Engineer: The target is bile acid 7-dehydroxylase 1/3 from Eubacteriales, possibly just one domain of it: MTKSLARELGRSGIRVNAVAPGVTRTDMVAALPAEIVERISAPIPLGRIGEPEEVANVFLFLASDLSSYVTGTVISVDGAAQT

The starting antibody Fv, numbered sequentially along its heavy chain (HC) and light chain (LC), is: VH: QVQLQESGPGLVKPSETLSLTCTVSGGSVSNLYYFWGWIRQPPGKGLEWIGSIYSNLYTFYNPSLKSRVTISVDTSKNQFSLKMNSMTAADTAVYYCARERASPRRGSGRRRGYYFDYWGQGTLVTVSS VL: QSALTQPPSVSGAPGQRVAISCTGSSANIGAGYYVHWYQQLPRTAPKLLIYGDDQRPSGVPDRFSGSQSGTSASLVITGLQPEDEADYFCQSWDSSLGAEVFGTGTKVTVL

Backbone model:
Amino acid sequence: MTKSLARELGRSGIRVNAVAPGVTRTDMVAALPAEIVERISAPIPLGRIGEPEEVANVFLFLASDLSSYVTGTVISVDGAAQT
Amino acid sequence: QVQLQESGPGLVKPSETLSLTCTVSGGSVSNLYYFWGWIRQPPGKGLEWIGSIYSNLYTFYNPSLKSRVTISVDTSKNQFSLKMNSMTAADTAVYYCARERASPRRGSGRRRGYYFDYWGQGTLVTVSS
Amino acid sequence: QSALTQPPSVSGAPGQRVAISCTGSSANIGAGYYVHWYQQLPRTAPKLLIYGDDQRPSGVPDRFSGSQSGTSASLVITGLQPEDEADYFCQSWDSSLGAEVFGTGTKVTVL
């Protein structure tokens, strides 16, 4: 879907990207027992769950001119947990 | 009260893929307090953990089986599933789905572990030509 | 060479006490992993009996008790009743295998 929309809207000068967060310290996750957080954090190569601001920074980058030639991509913000 | 029910074929030919589904009622497979597991038991023998899934996010597999096992979640149907490739006669067993949870921390919080509090009734899968 | 070894069978008369050992190692029980216990009645699914070494879930009679010391654990049934005739399995995590592991199982016979 992201790539298709980026192709359709690129002619209009509109960029289309997506962010795929991993486990992030939301209010719900922050309330979980430590035992659960430990188990789900163990396979994350960066060794921890992400913070909301770490995901927000990627959104900010994608919304800014720093990413003016970036369109049609999905950025994983998951500490390399996927794969 | 949570209930789990296995469904799938009872007979699988050698080298084929087993596909089982566990339907959860009275709770959600997306609940972040629980893991969802598959365990098997060859007739007259002990129990073997196959793997567990946390929501639709993370899977944990028995390393002895990891190369041929996939566990997944379908949140729209409130189900989680097991696929096991390259079945052999040694894979003949009763297959159980179960809800898994963390043991509460006690005192200093040094001891840890996970247990299966609700189990499905089990489904026999026979691998035969 | 199971990671958790149990006696194959134990027996007792009604009203008596039986104990089931679960012998592990420094990779599982001895590494600080809890022991959990399951009862499996004939032709049924396992049922949680004890979790966290010694905690009884709601509905499990207090004649069932668990304990842990060192690399081993024990399930004790006092006041043995005919309906206690079943297979019993311990369970823990094994850090060397990277897996949840179940004990070899113990058949309890009520005489």

Analyst: All structures and binding effects here come from computation rather than measurement.

Engineer: The first trial is HC F35D/Y58V, in CDR-H1 and CDR-H2. How does it compare with the start?

Analyst: It scores below the start, which remains the reference. Two aromatic rings give way to an acid and a small branched side chain. Neither design has a reliable placement on the target, so contacts cannot explain the loss.

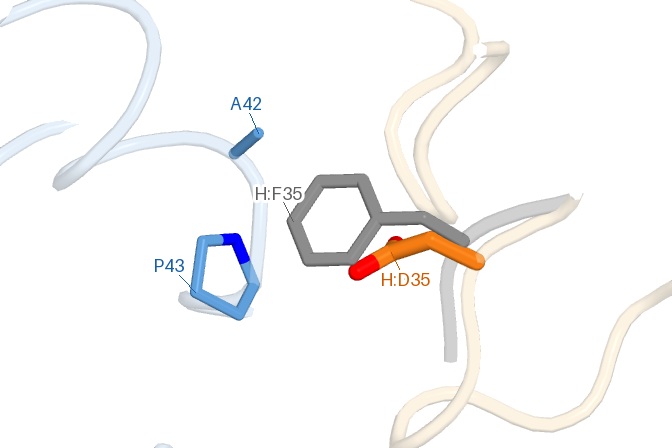
HC F35D near target Ala42 and Pro43, with the old binder laid onto the new pose, the old side chain gray, the new one orange and target residues blue. Each close-up shows one of several predicted models, with close polar atoms joined by dashes; some don't hold up in repeat predictions, and the text doesn't count them.

Engineer: What about HC Y33L/F35H, both in CDR-H1?

Analyst: The predicted effect is negative. Leucine removes a ring and a hydroxyl, while histidine makes position 35 more polar. The binding mode stays uncertain, and the reference stands.

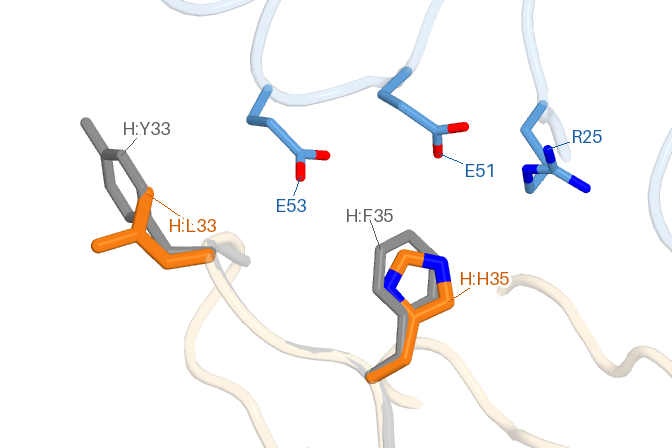
HC F35H/Y33L with target Arg25, Glu51 and Glu53, the old binder overlaid on the new pose.

Engineer: And HC L32Q/F60L, in CDR-H1 and CDR-H2?

Analyst: It scores about level with the reference and is not kept. One position turns polar and the other loses its ring, but with the pose unresolved, this says little about what either tolerates.

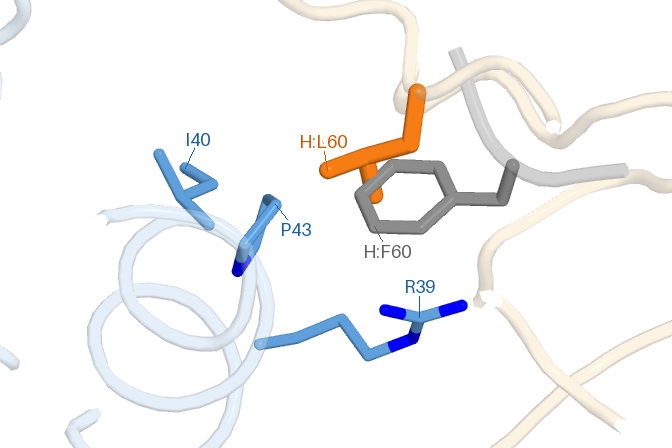
HC F60L beside target Arg39, Ile40 and Pro43.

Engineer: HC L32V/Y54A/Y114K touches all three heavy-chain loops. What happens?

Analyst: A predicted loss. Two side chains shrink, and a CDR-H3 tyrosine becomes a flexible cation. Shedding aromatic surface may matter, though there are no dependable contacts to support that.

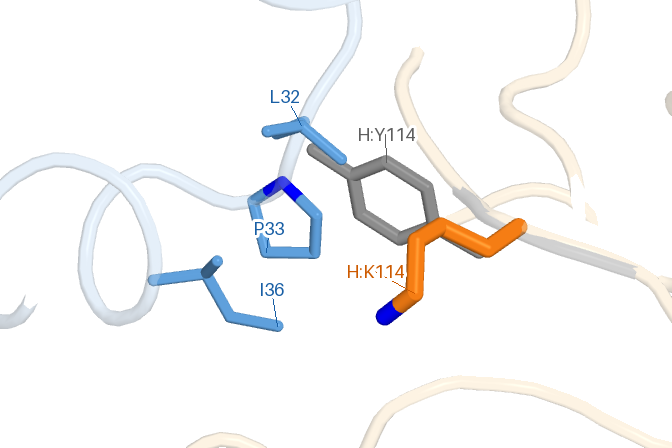
HC Y114K with target Leu32, Pro33 and Ile36, the old binder overlaid on the new pose.

Engineer: How does HC Y33F/L57S/Y58F fare?

Analyst: The predicted effect is neutral, so the reference stays. This variant does settle into a pose, however. HC Phe33 lies against target Pro33, HC Phe58 meets target Val23 and Ile40, and HC Ser57 finds no consistent partner. Both rings, now without hydroxyls, rest on nonpolar side chains.

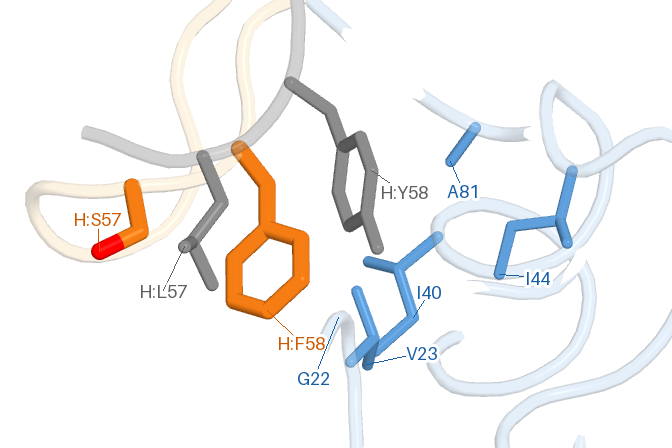
HC Y58F/L57S with target residues including Val23, Ile40 and Ile44.

Engineer: What does HC Y58R/E100Y do?

Analyst: It scores below the reference. CDR-H2 gains a positive charge and CDR-H3 loses a negative one. Arginine would be a poor match for the nonpolar patch that HC Phe58 found, but that is only an inference, since this variant has no trustworthy pose.

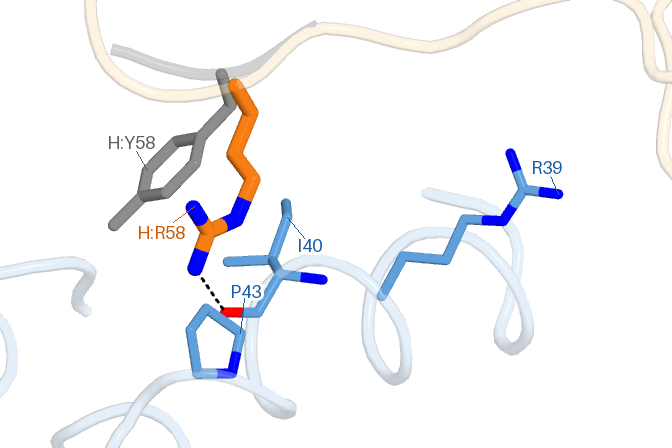
HC Y58R with target Arg39, Ile40 and Pro43, the old binder overlaid on the new pose.

Engineer: And HC Y58K/E100Q together with LC E100A, in CDR-L3?

Analyst: The predicted effect is negative. Position 58 again becomes cationic, and both CDR3 loops lose an acid. The placement remains uncertain, and I cannot separate the three charge changes.

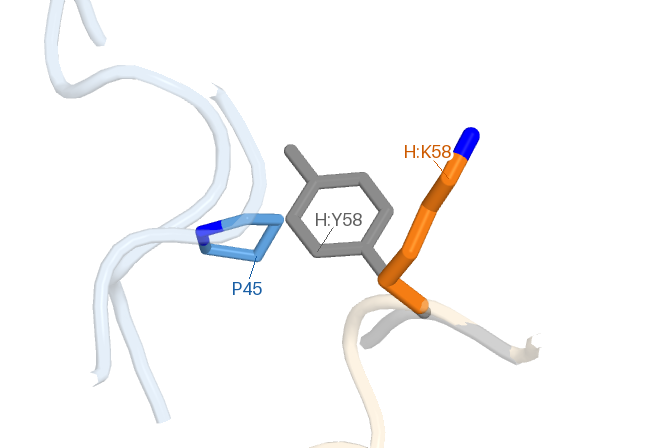
HC Y58K with target Pro45, the old binder overlaid on the new pose.

Engineer: What comes of HC Y54V/S103R?

Analyst: A predicted loss, leaving the start as the reference. CDR-H2 gives up a ring, and the arginine-rich CDR-H3 takes on another arginine. No reliable contacts are available to explain the result.

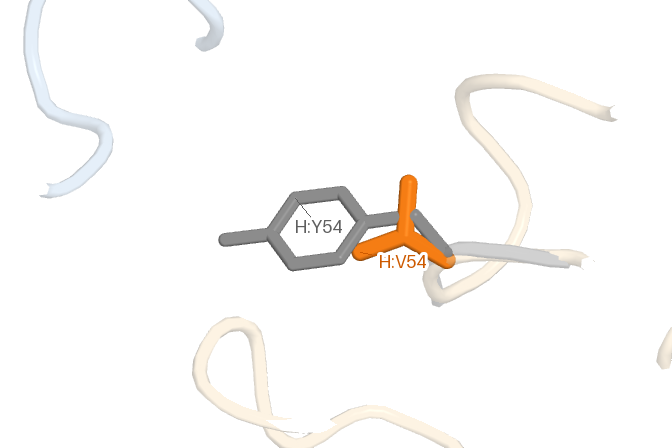
HC Y54V, the old binder overlaid on the new pose, with no target residue near enough to draw.

Engineer: How about HC Y114W with LC P57A, in CDR-L2?

Analyst: This is a predicted gain, and it becomes the reference. Where the start had no clear pose, HC Trp114 now rests against Glu38, Arg39 and Ala42 on a target helix. Its broad indole plausibly covers the alanine and the aliphatic stems of the two charged residues. LC Ala57 has no regular target contact, though an indirect contribution is possible.

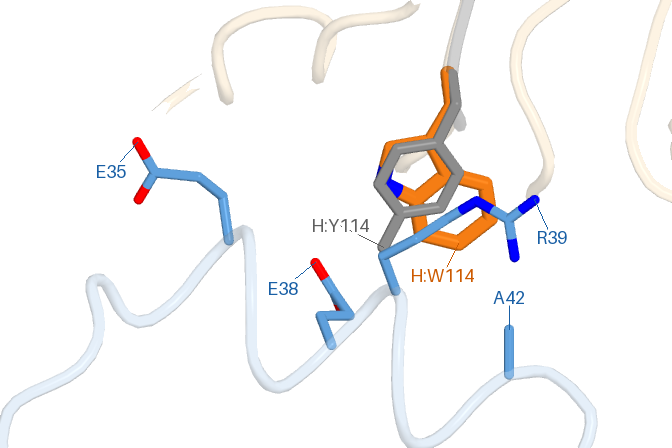
HC Y114W with target Glu35, Glu38, Arg39 and Ala42, the old binder overlaid on the new pose.

Engineer: From there, what does HC T59I/A102S do?

Analyst: It scores above the reference, and both edits carry forward. In CDR-H2, position 59 makes no lasting target contact as threonine or isoleucine. In CDR-H3, HC Ser102 touches target Glu35, as the alanine did. A hydroxyl may suit that acidic neighbour, but the unchanged contacts do not account for the gain.

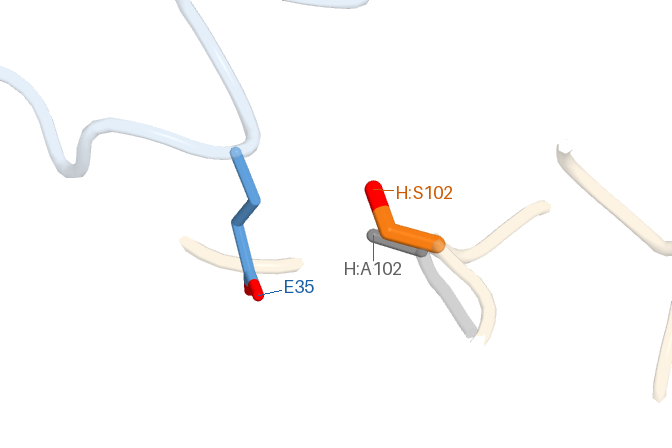
HC A102S next to target Glu35.

Engineer: What about HC Y54F/R105T?

Analyst: The predicted effect is negative, so neither is kept. HC Phe54 retains the tyrosine's contacts with target Leu32 and Ile36. HC Thr105, however, loses the arginine's salt bridge to target Glu38. HC Arg112 forms one instead, and HC Phe60 shifts from target Arg39 to Pro43. The replacement bridge may not fully compensate, although the missing hydroxyl could also matter.

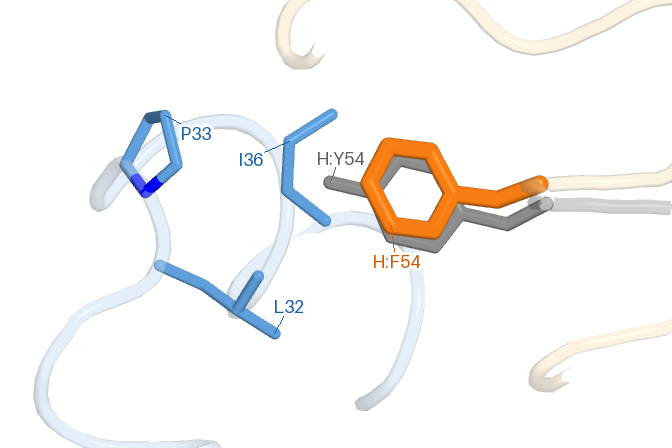
HC Y54F with target Leu32, Pro33 and Ile36.

Engineer: And HC F35L/S55L/Y58F?

Analyst: That gives a predicted gain and a new reference. HC Leu35 keeps the phenylalanine's contact with target Arg39 but lets go of Ile36. Position 55 has no persistent partner before or after. HC Phe58 holds target Val23 and Ile40 as the tyrosine did, and HC Phe60 adds target Pro43. A ring without a hydroxyl may suit that nonpolar patch, but Y58F also appeared in a neutral trial, so no single edit earns the credit.

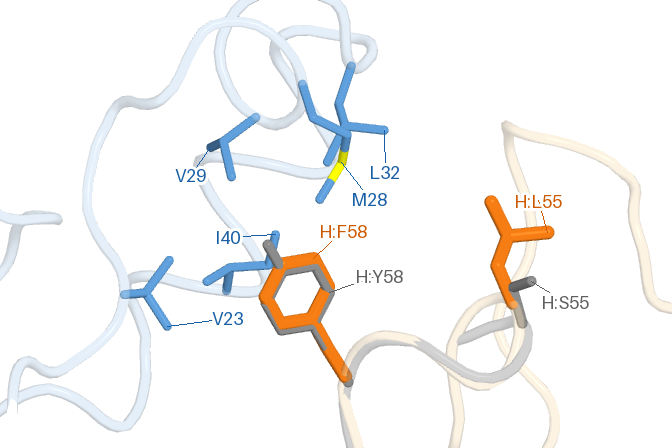
HC Y58F/S55L with target Val23, Met28, Val29, Leu32 and Ile40.

Engineer: How does HC L35D/Y54L with LC W93I, in CDR-L3, turn out?

Analyst: It scores far below the reference. The pose is no longer dependable. Previously, HC Leu35 met target Arg39, HC Tyr54 covered target Leu32 and Ile36, and LC Trp93 lay over target Ala42 and Pro43. Changing all three probably strips away too much nonpolar surface, whatever attraction an aspartate might have for the arginine.

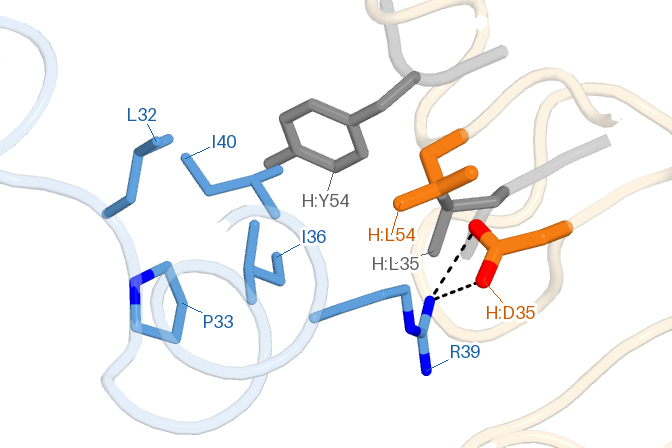
HC Y54L/L35D with target Leu32, Pro33, Ile36, Arg39 and Ile40.

Engineer: What happens with HC L32V/F60L and LC W93V?

Analyst: A large predicted loss. HC Val32 only grazes target Pro33 and Ile36, like the leucine before it. HC Leu60 keeps target Arg39 and Pro43 but loses Ile40, and LC Val93 no longer holds target Ala42 or Pro43. The smaller side chains seem unable to span this surface. F60L was part of a neutral trial earlier, but neither design then had a defined interface.

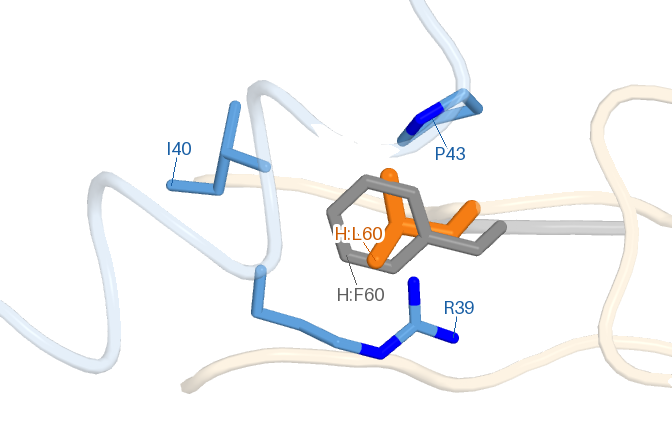
HC F60L against target Arg39, Ile40 and Pro43.

Engineer: And HC L35F/F58M?

Analyst: The predicted effect is strongly negative. HC Phe35 regains target Ile36 alongside Arg39, and HC Met58 still meets target Val23 and Ile40, while HC Phe60 loses target Pro43. That is little change for so large a drop. Since Phe35 was present in earlier references, I suspect flexible methionine replaces the flat ring poorly, but the edits are not tested separately.

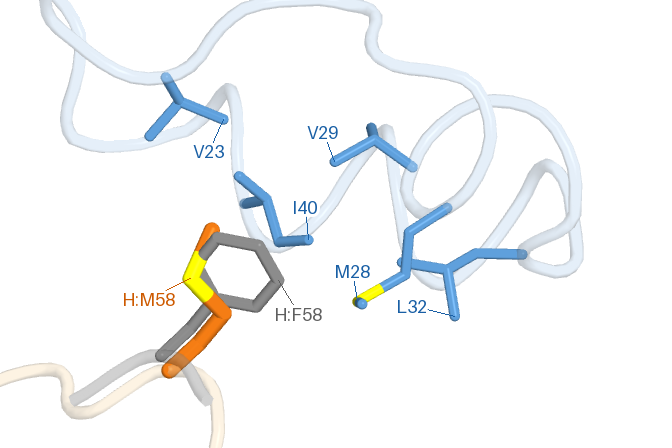
HC F58M with target Val23, Met28, Val29, Leu32 and Ile40.

Engineer: What about HC Y54W/L57F, both in CDR-H2?

Analyst: It scores below the reference. HC Trp54 meets the same target Leu32 and Ile36 as the tyrosine, while HC Phe57 loses the leucine's contact with target Met28. HC Phe58 picks up target Leu32. The bulkier rings may fit this stretch less well.

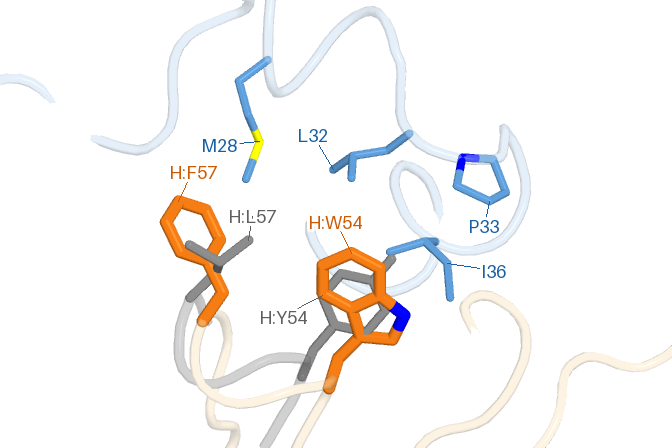
HC Y54W/L57F with target Met28, Leu32, Pro33 and Ile36.

Engineer: Which design is best overall?

Analyst: The one carrying HC F35L/S55L/Y58F/T59I/A102S/Y114W and LC P57A. It scores far above the start, with moderate confidence in its predicted interface. Its sequence is: VH: QVQLQESGPGLVKPSETLSLTCTVSGGSVSNLYYLWGWIRQPPGKGLEWIGSIYLNLFIFYNPSLKSRVTISVDTSKNQFSLKMNSMTAADTAVYYCARERSSPRRGSGRRRGWYFDYWGQGTLVTVSS VL: QSALTQPPSVSGAPGQRVAISCTGSSANIGAGYYVHWYQQLPRTAPKLLIYGDDQRASGVPDRFSGSQSGTSASLVITGLQPEDEADYFCQSWDSSLGAEVFGTGTKVTVL

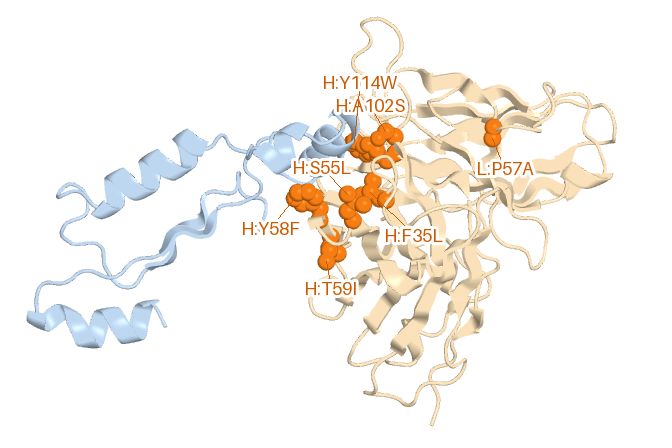
The whole final complex, with the target pale blue, the binder pale orange and side chains that differ from the start as orange spheres.

Engineer: So what does this target want from a binder?

Analyst: The predictions favor broad aromatic cover with well-placed charges. HC Trp114 spans target Glu38, Arg39 and Ala42, and LC Trp93 covers target Ala42 and Pro43. In CDR-H2, HC Tyr54 takes target Leu32 and Ile36, HC Phe58 takes Val23 and Ile40, and HC Phe60 takes Arg39, Ile40 and Pro43. HC Tyr33 adds a ring against target Pro33 and Glu35. Leucines serve at HC 35 and 57, against target Arg39 and Met28, and a small serine at HC 102 sits by target Glu35.

For charge, the modelled interface pairs HC Glu100 and LC Glu100 with target Arg39, and HC Arg105 with target Glu38, which HC Arg112 also touches.

The predictions disfavor removing those salt bridges, shrinking LC Trp93, replacing HC Tyr54, putting a non-aromatic residue at HC 58 or making HC 35 polar. Every trial combines edits, so these preferences are inferred from groups of changes.